The target surface covered here is mostly loop, with leucines and a proline exposed beside a helix that carries arginines. It belongs to a protein-tyrosine-phosphatase from Actinomycetota, and the binder is a helical miniprotein of 66 residues. Every structure is computed, and every verdict on binding comes from assessing those computed interfaces, with nothing measured.

Target sequence: MPRGRTELVATVCFLCTGNAARSVMARAMFADRSEGHRAVGAGTLVLEGLPMSQRTRTALAAHGLADPDHRSRQFGPDHVDVDLVVAMEPSHVAWIRRHHPEVAARTASLPRLVRDLPAPDVGDLAARVASLDLSSVEVGDWEEVVDPASGDQADFDECATTLNSLVDVLVALVGPGEG

Starting binder: SEENYKLGYRLLRKLKKMSWKEIVKYLSKMYGFEEEEIKELLKELEKESKIYKKIVKARGGGKLPD

Each mutant is built on the reference, the best design so far, and compared with it. At first the reference is the starting binder.

With Met30Gln, in the binder's second helix, the modelled complex seems more loosely bound. Methionine rests against target Leu45, whereas glutamine only brushes target Ala149. Trading a nonpolar contact for a polar amide may be the cost in this setting, despite new contacts from binder Leu12 to target Leu47 and binder Tyr52 to the backbone of target Glu48.

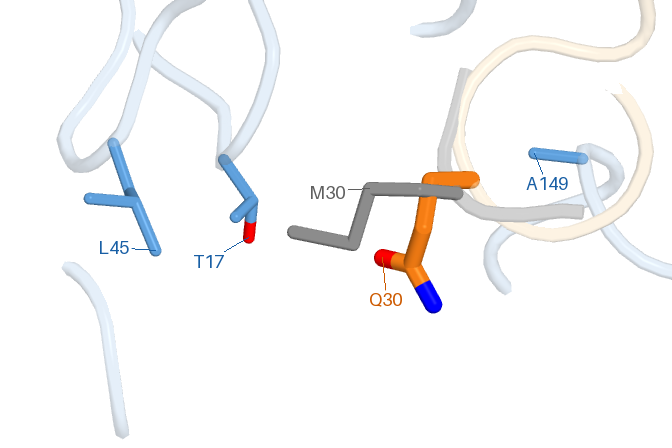
Met30Gln near target Thr17, Leu45 and Ala149, with the old side chain in gray, the new one in orange and target residues in blue. Only one of the repeated predictions is pictured each time, with dashes for its possible hydrogen bonds; the text goes by what most predictions agree on, which may be fewer bonds.

Per the model, the neighboring replacement Lys29Gln probably lowers affinity. Both side chains merely graze target Ala149 and Ser150, and binder Leu41 gains packing on target Leu50. A positive charge is removed, but the contacts do not explain the decline.

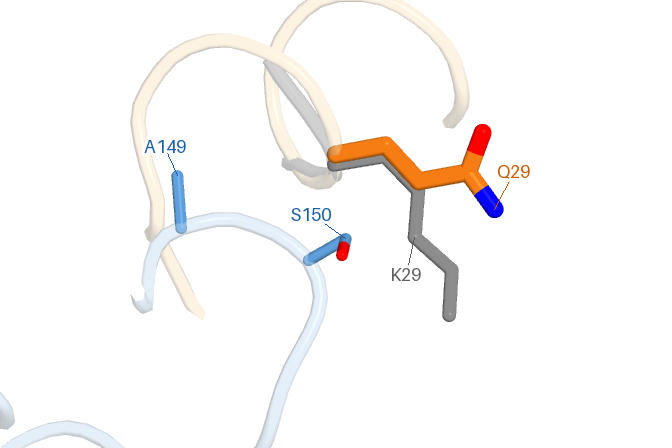
Lys29Gln beside target Ala149 and Ser150.

Tyr31Trp, in the same helix, renders the binder far less sticky in the prediction. Tyrosine lies against target Gly18, Ala20, Leu47 and Leu50 and hydrogen-bonds to the backbone of target Leu45. The mutant cannot be placed reliably on the target. Tryptophan is also aromatic, but it is bulkier and lacks the hydroxyl, so it may not fit this niche.

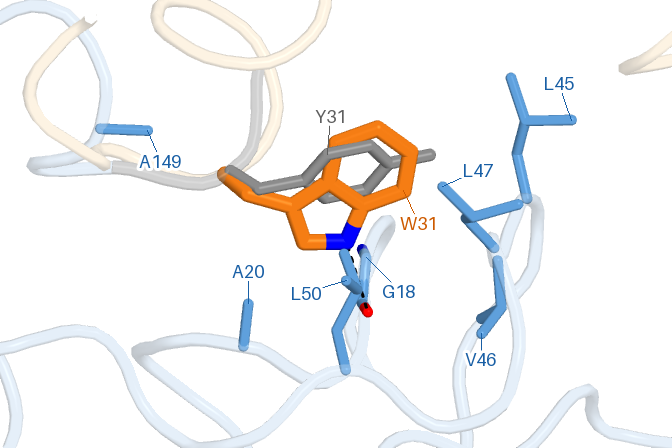
Tyr31Trp with target Gly18, Ala20, Leu45, Val46, Leu47, Leu50 and Ala149.

In terms of predicted binding, Glu37Val in the third helix is a large step backward. Glutamate packs against target Ser53 and Gln54, hydrogen-bonds to the Gln54 backbone and forms a salt bridge with target Arg57. Short, nonpolar valine can supply neither polar interaction, which may be why no dependable binding arrangement emerges.

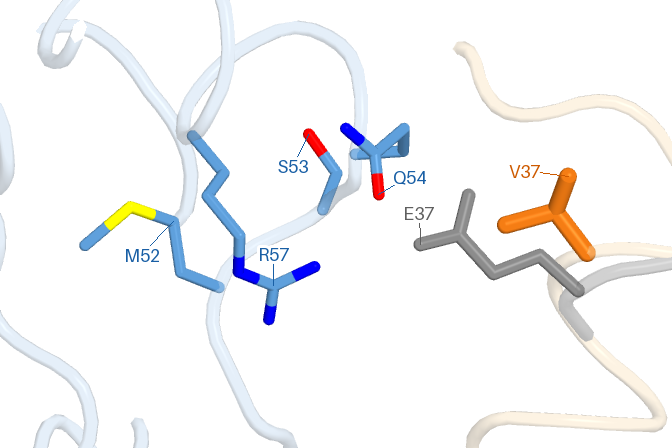
Glu37Val with target Met52, Ser53, Gln54 and Arg57.

Under Lys29Phe, Tyr31Leu and Leu45Ile together, computed affinity falls steeply, and the binder's position becomes uncertain. In the reference, binder Lys29 is peripheral, and the binder's own Leu45, in the third helix, only skims target Leu50. Losing the ring and hydroxyl of Tyr31 is the likeliest cause, though the three replacements cannot be separated.

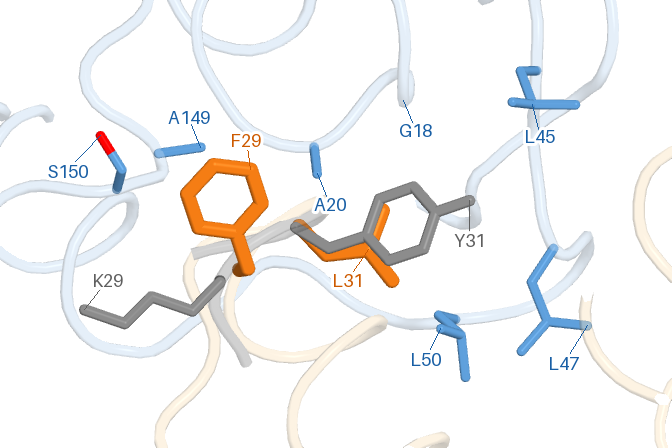
Tyr31Leu and Lys29Phe with target Gly18, Ala20, Leu45, Leu47, Leu50, Ala149 and Ser150.

The mutant Asn4Ile, in the first helix, has lower predicted affinity than the reference. Asparagine lightly touches target Phe75, Gly76 and Pro77, while isoleucine finds no lasting partner. The backbone of binder Gly32 gains a hydrogen bond to target Arg55. These small changes give no clear reason for the loss.

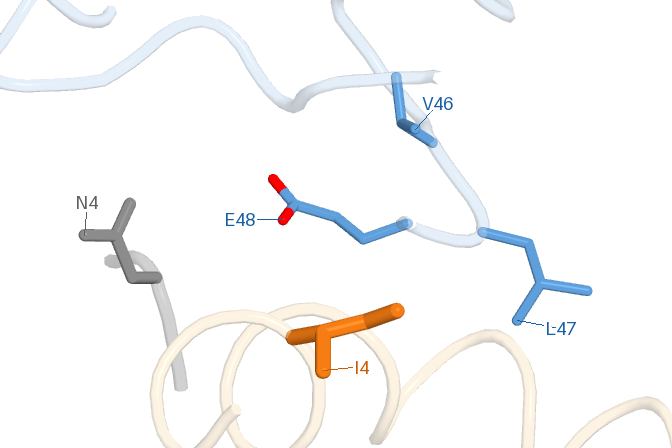
Asn4Ile near target Val46, Leu47 and Glu48, with the old binder laid onto the new pose.

With Phe33Met, in the loop after the binder's second helix, the predicted complex seems much more loosely bound. Phenylalanine sits against target Leu50 and Ser53, and the mutant has no well-defined placement. Methionine is hydrophobic too, which suggests that the flat, rigid shape of the ring matters here.

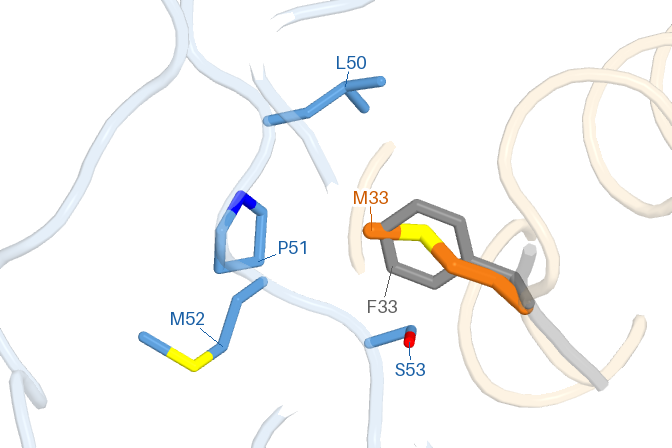
Phe33Met with target Leu50, Pro51, Met52 and Ser53.

Per the model, Leu11Ile in the first helix probably weakens binding. Leucine packs against target Leu47, and isoleucine keeps that contact while adding target Leu45. The contacts therefore do not account for the result. Isoleucine branches close to the backbone and may suit the helix less well.

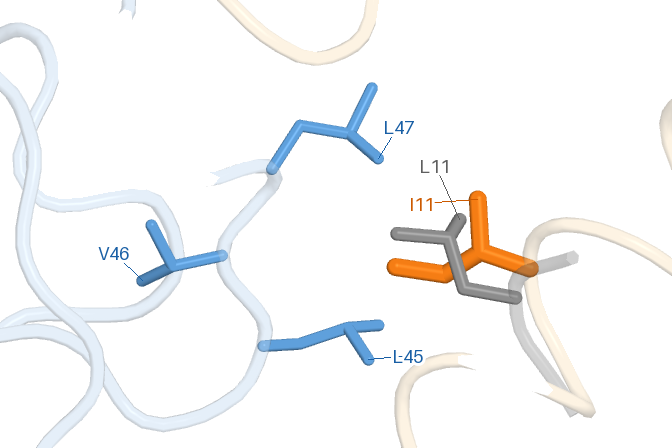
Leu11Ile beside target Leu45, Val46 and Leu47.

Leu7Gly, Leu11Lys and Ile51Thr together leave the binder far less sticky in the model, with no trustworthy docking position. In the reference, binder Leu7 meets target Trp95, Leu11 meets target Leu47, and Ile51, in the third helix, meets target Leu47 and Glu48. All three replacements reduce hydrophobic character, a plausible joint cause, but none can be blamed alone.

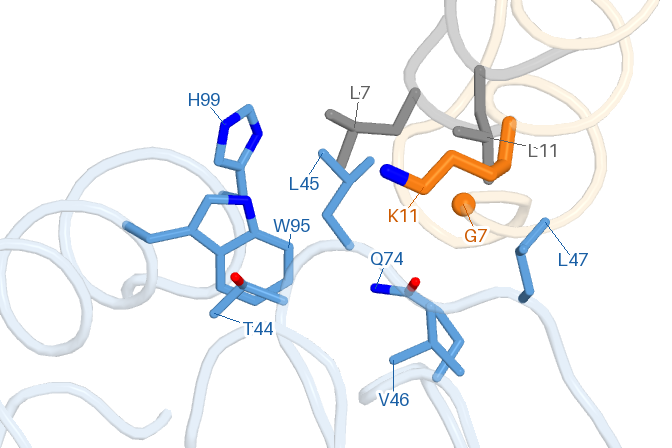
Leu11Lys and Leu7Gly with target Thr44, Leu45, Val46, Leu47, Gln74, Trp95 and His99.

For predicted binding, Glu37His is a major setback, and the model cannot settle on how the binder sits. Histidine can form hydrogen bonds but has no negative charge to offer target Arg57. Taken with the valine result, this suggests that the position needs glutamate's charge and reach, and that polarity alone is insufficient.

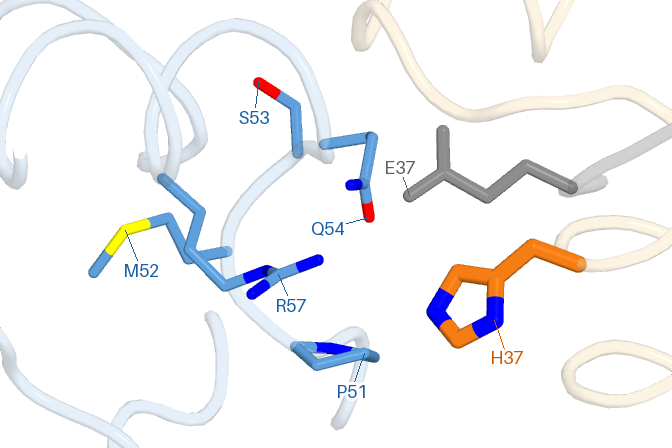
Glu37His with target Pro51, Met52, Ser53, Gln54 and Arg57.

Under Tyr31Asp, expected affinity drops sharply, and the placement is unreliable. Aspartate is too short to cover the target leucines as tyrosine does, and it brings charge to a largely nonpolar niche. Since the larger tryptophan also fares badly, a specific fit for tyrosine seems likely.

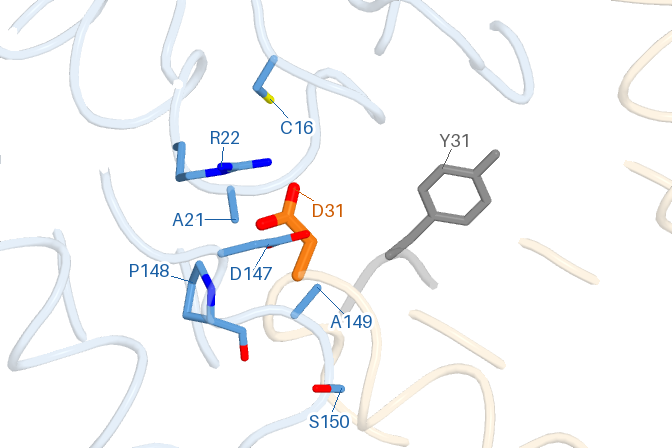
Tyr31Asp laid onto the earlier design's pose, with target Cys16, Ala21, Arg22, Asp147, Pro148, Ala149 and Ser150.

The mutant Gly8Ser, in the first helix, has higher predicted affinity than the reference. Glycine makes no persistent contact, while serine just reaches target Leu45 and Val46. Along the same helix, binder Tyr5 now packs on target Gly49, Lys14 packs on target Leu45, and Lys6 forms a backbone-to-backbone hydrogen bond with target Glu48. Serine may steady the helix or change how it lies against the target loop. This mutant becomes the reference.

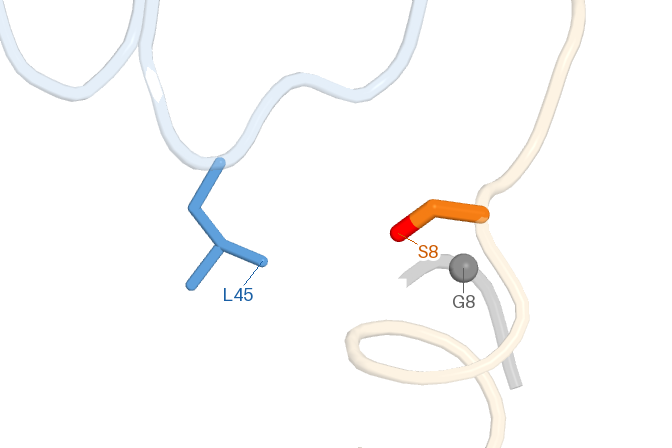
Gly8Ser beside target Leu45.

With Ile23Arg, in the second helix, the computed complex seems more tightly bound. Neither side chain holds a contact with the target. Elsewhere, binder Tyr31 gains target Val46, and Leu41 moves from target Pro51 to Leu50. Binder Lys6 loses packing on target Glu48, and Glu37 loses its hydrogen bond to the target Gln54 backbone. This mixed exchange does not explain the gain, which is presumably indirect. Arg23 joins Ser8 in the reference.

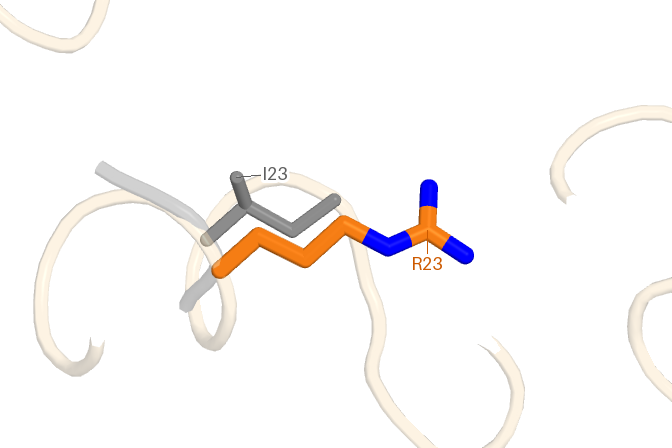
Ile23Arg, with no target residue close enough to be drawn.

Per the model, Arg59Lys in the third helix probably leaves affinity about the same. Neither residue engages the target, and the positive charge is preserved, so little change is unsurprising. The reference keeps Arg59.

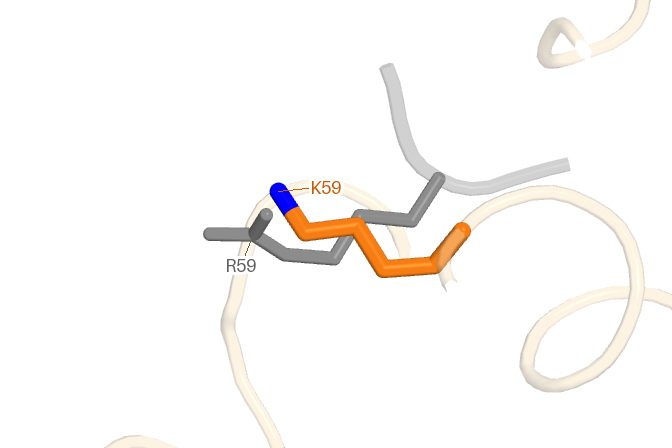
Arg59Lys, with no target residue near enough to appear.

Glu22Gln, Tyr26Lys and Met30Gln, all in the second helix, together make the binder stickier in the prediction. Position 22 stays out of contact. Tyr26 only grazes target Leu45, whereas Lys26 packs against target Leu47, presumably through the hydrocarbon part of its side chain. Gln30 retains just a light touch on target Ala149. The binder also shifts: Ser8 gains a hydrogen bond to target Arg71, Leu11 gains target Gly49 and Leu50, and Tyr5 leaves target Leu47, Gly49 and Leu50.

Recall that Met30Gln alone weakens predicted binding in the starting design. In the present reference, Met30 only brushes target Thr17, Leu45 and Ala149, so there may be less to lose. No single replacement can take the credit, and all three pass into the new reference.

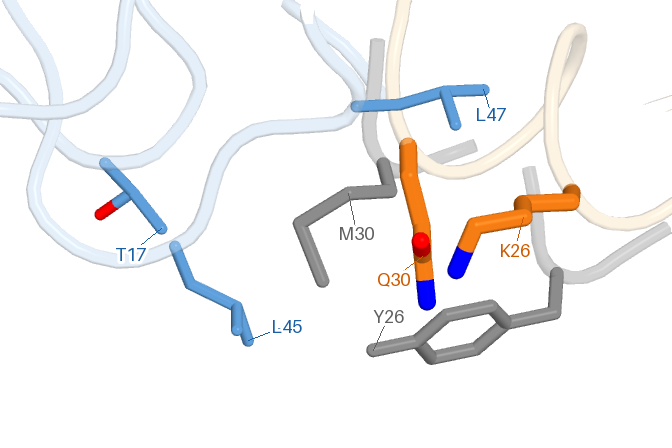
Met30Gln and Tyr26Lys with target Thr17, Leu45 and Leu47.

In terms of modelled binding, Leu7Phe, Leu15Ile and Phe33Arg together are a long step backward, leaving the binder's placement in doubt. In the reference, binder Leu7 packs on target Arg71, Leu15 skims target Leu47, and Phe33 covers target Leu50 and Ser53. Arg33 would remove the ring and put positive charge near target Arg55 and Arg57. That reading agrees with Phe33Met, although the two first-helix replacements may contribute.

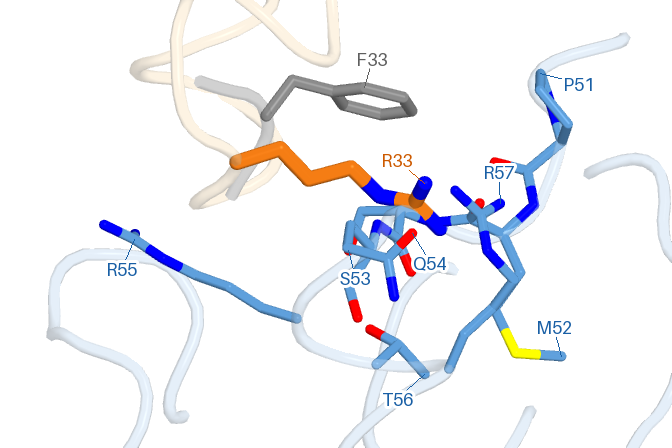
Phe33Arg laid onto the earlier design's pose, with the target stretch from Pro51 to Arg57.

Under Ser49Ala, in the binder's third helix, predicted affinity holds roughly steady. Both side chains are small, and neither has a stable contact with the target. The reference retains serine.

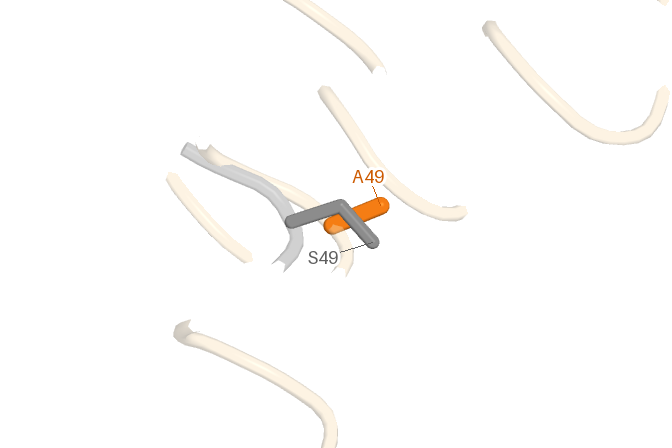
Ser49Ala, with no target residue within drawing range.

The mutant combining Lys14Trp, Gly32Trp and Glu37Tyr has far lower predicted affinity than the reference. Binder Lys14 packs on target Leu47, which Trp14 only grazes. In the binder's loop, Gly32 lightly touches target Ser53, Arg55, Ala149 and Phe156, while Trp32 packs on target Ala149 and Ser150 and hydrogen-bonds to the Ala149 backbone. Binder Glu48 also gains a salt bridge with target Arg71. Tyr37, however, keeps only the packing on target Gln54, losing Ser53, the hydrogen bond and the salt bridge to Arg57. The other position 37 mutants make this a likely cause, though it is not isolated here.

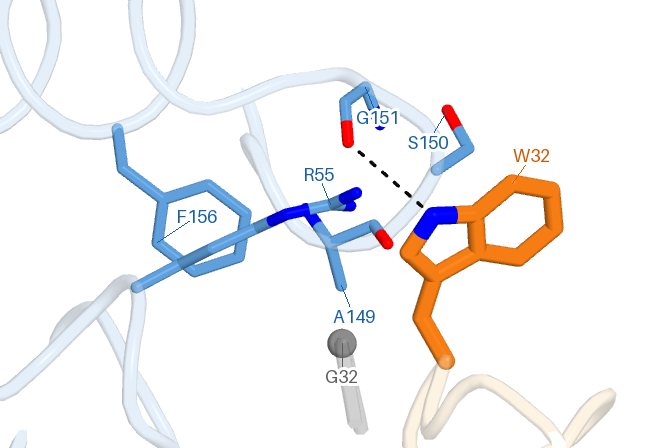
Gly32Trp with target Arg55, Ala149, Ser150, Gly151 and Phe156.

The best design overall carries Gly8Ser, Glu22Gln, Ile23Arg, Tyr26Lys and Met30Gln. Its interface is modelled with confidence, and its predicted binding is far better than that of the starting binder.

Final binder: SEENYKLSYRLLRKLKKMSWKQRVKKLSKQYGFEEEEIKELLKELEKESKIYKKIVKARGGGKLPD

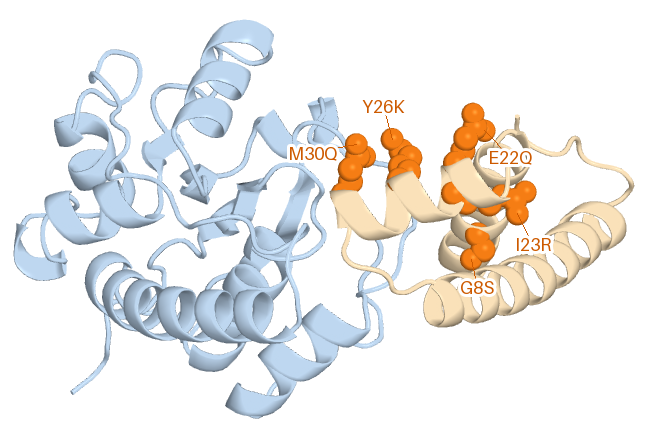
The whole final complex, with the target in pale blue, the binder in pale orange and side chains that differ from the start as orange spheres.

For this target, the predictions favor nonpolar cover over the loop from Leu47 to Pro51. Binder Tyr31 is central, contacting target Gly18, Ala20, Leu47 and Leu50 and, in the final design, hydrogen-bonding to the Leu47 backbone. Phe33 supplies a ring against target Leu50 and Ser53. Binder leucines extend the cover, with Leu11 on target Leu47, Gly49 and Leu50, Leu27 on Leu50, and Leu41 on Pro51. The long side chains of binder Lys14 and Lys26 also lie against target Leu47.

Around this patch, the predictions favor partners for the target's arginines. Binder Glu37 pairs with target Arg57 and the Gln54 backbone, and Glu34 pairs with target Arg55, although position 34 is never varied. Target Arg71 meets the binder's small polar Ser8, the side chain of Leu7 and the backbone of Asn4. Away from the contact surface, arginine is preferred to isoleucine at binder position 23, while the conservative replacements at 49 and 59 make little difference.

The models argue against replacing binder Tyr31 or Phe33, even with other hydrophobic residues, against removing the charge of Glu37, and against stripping several nonpolar contacts at once. Even isoleucine in place of binder Leu11 lowers predicted affinity, a reminder that added contacts need not mean a better fit.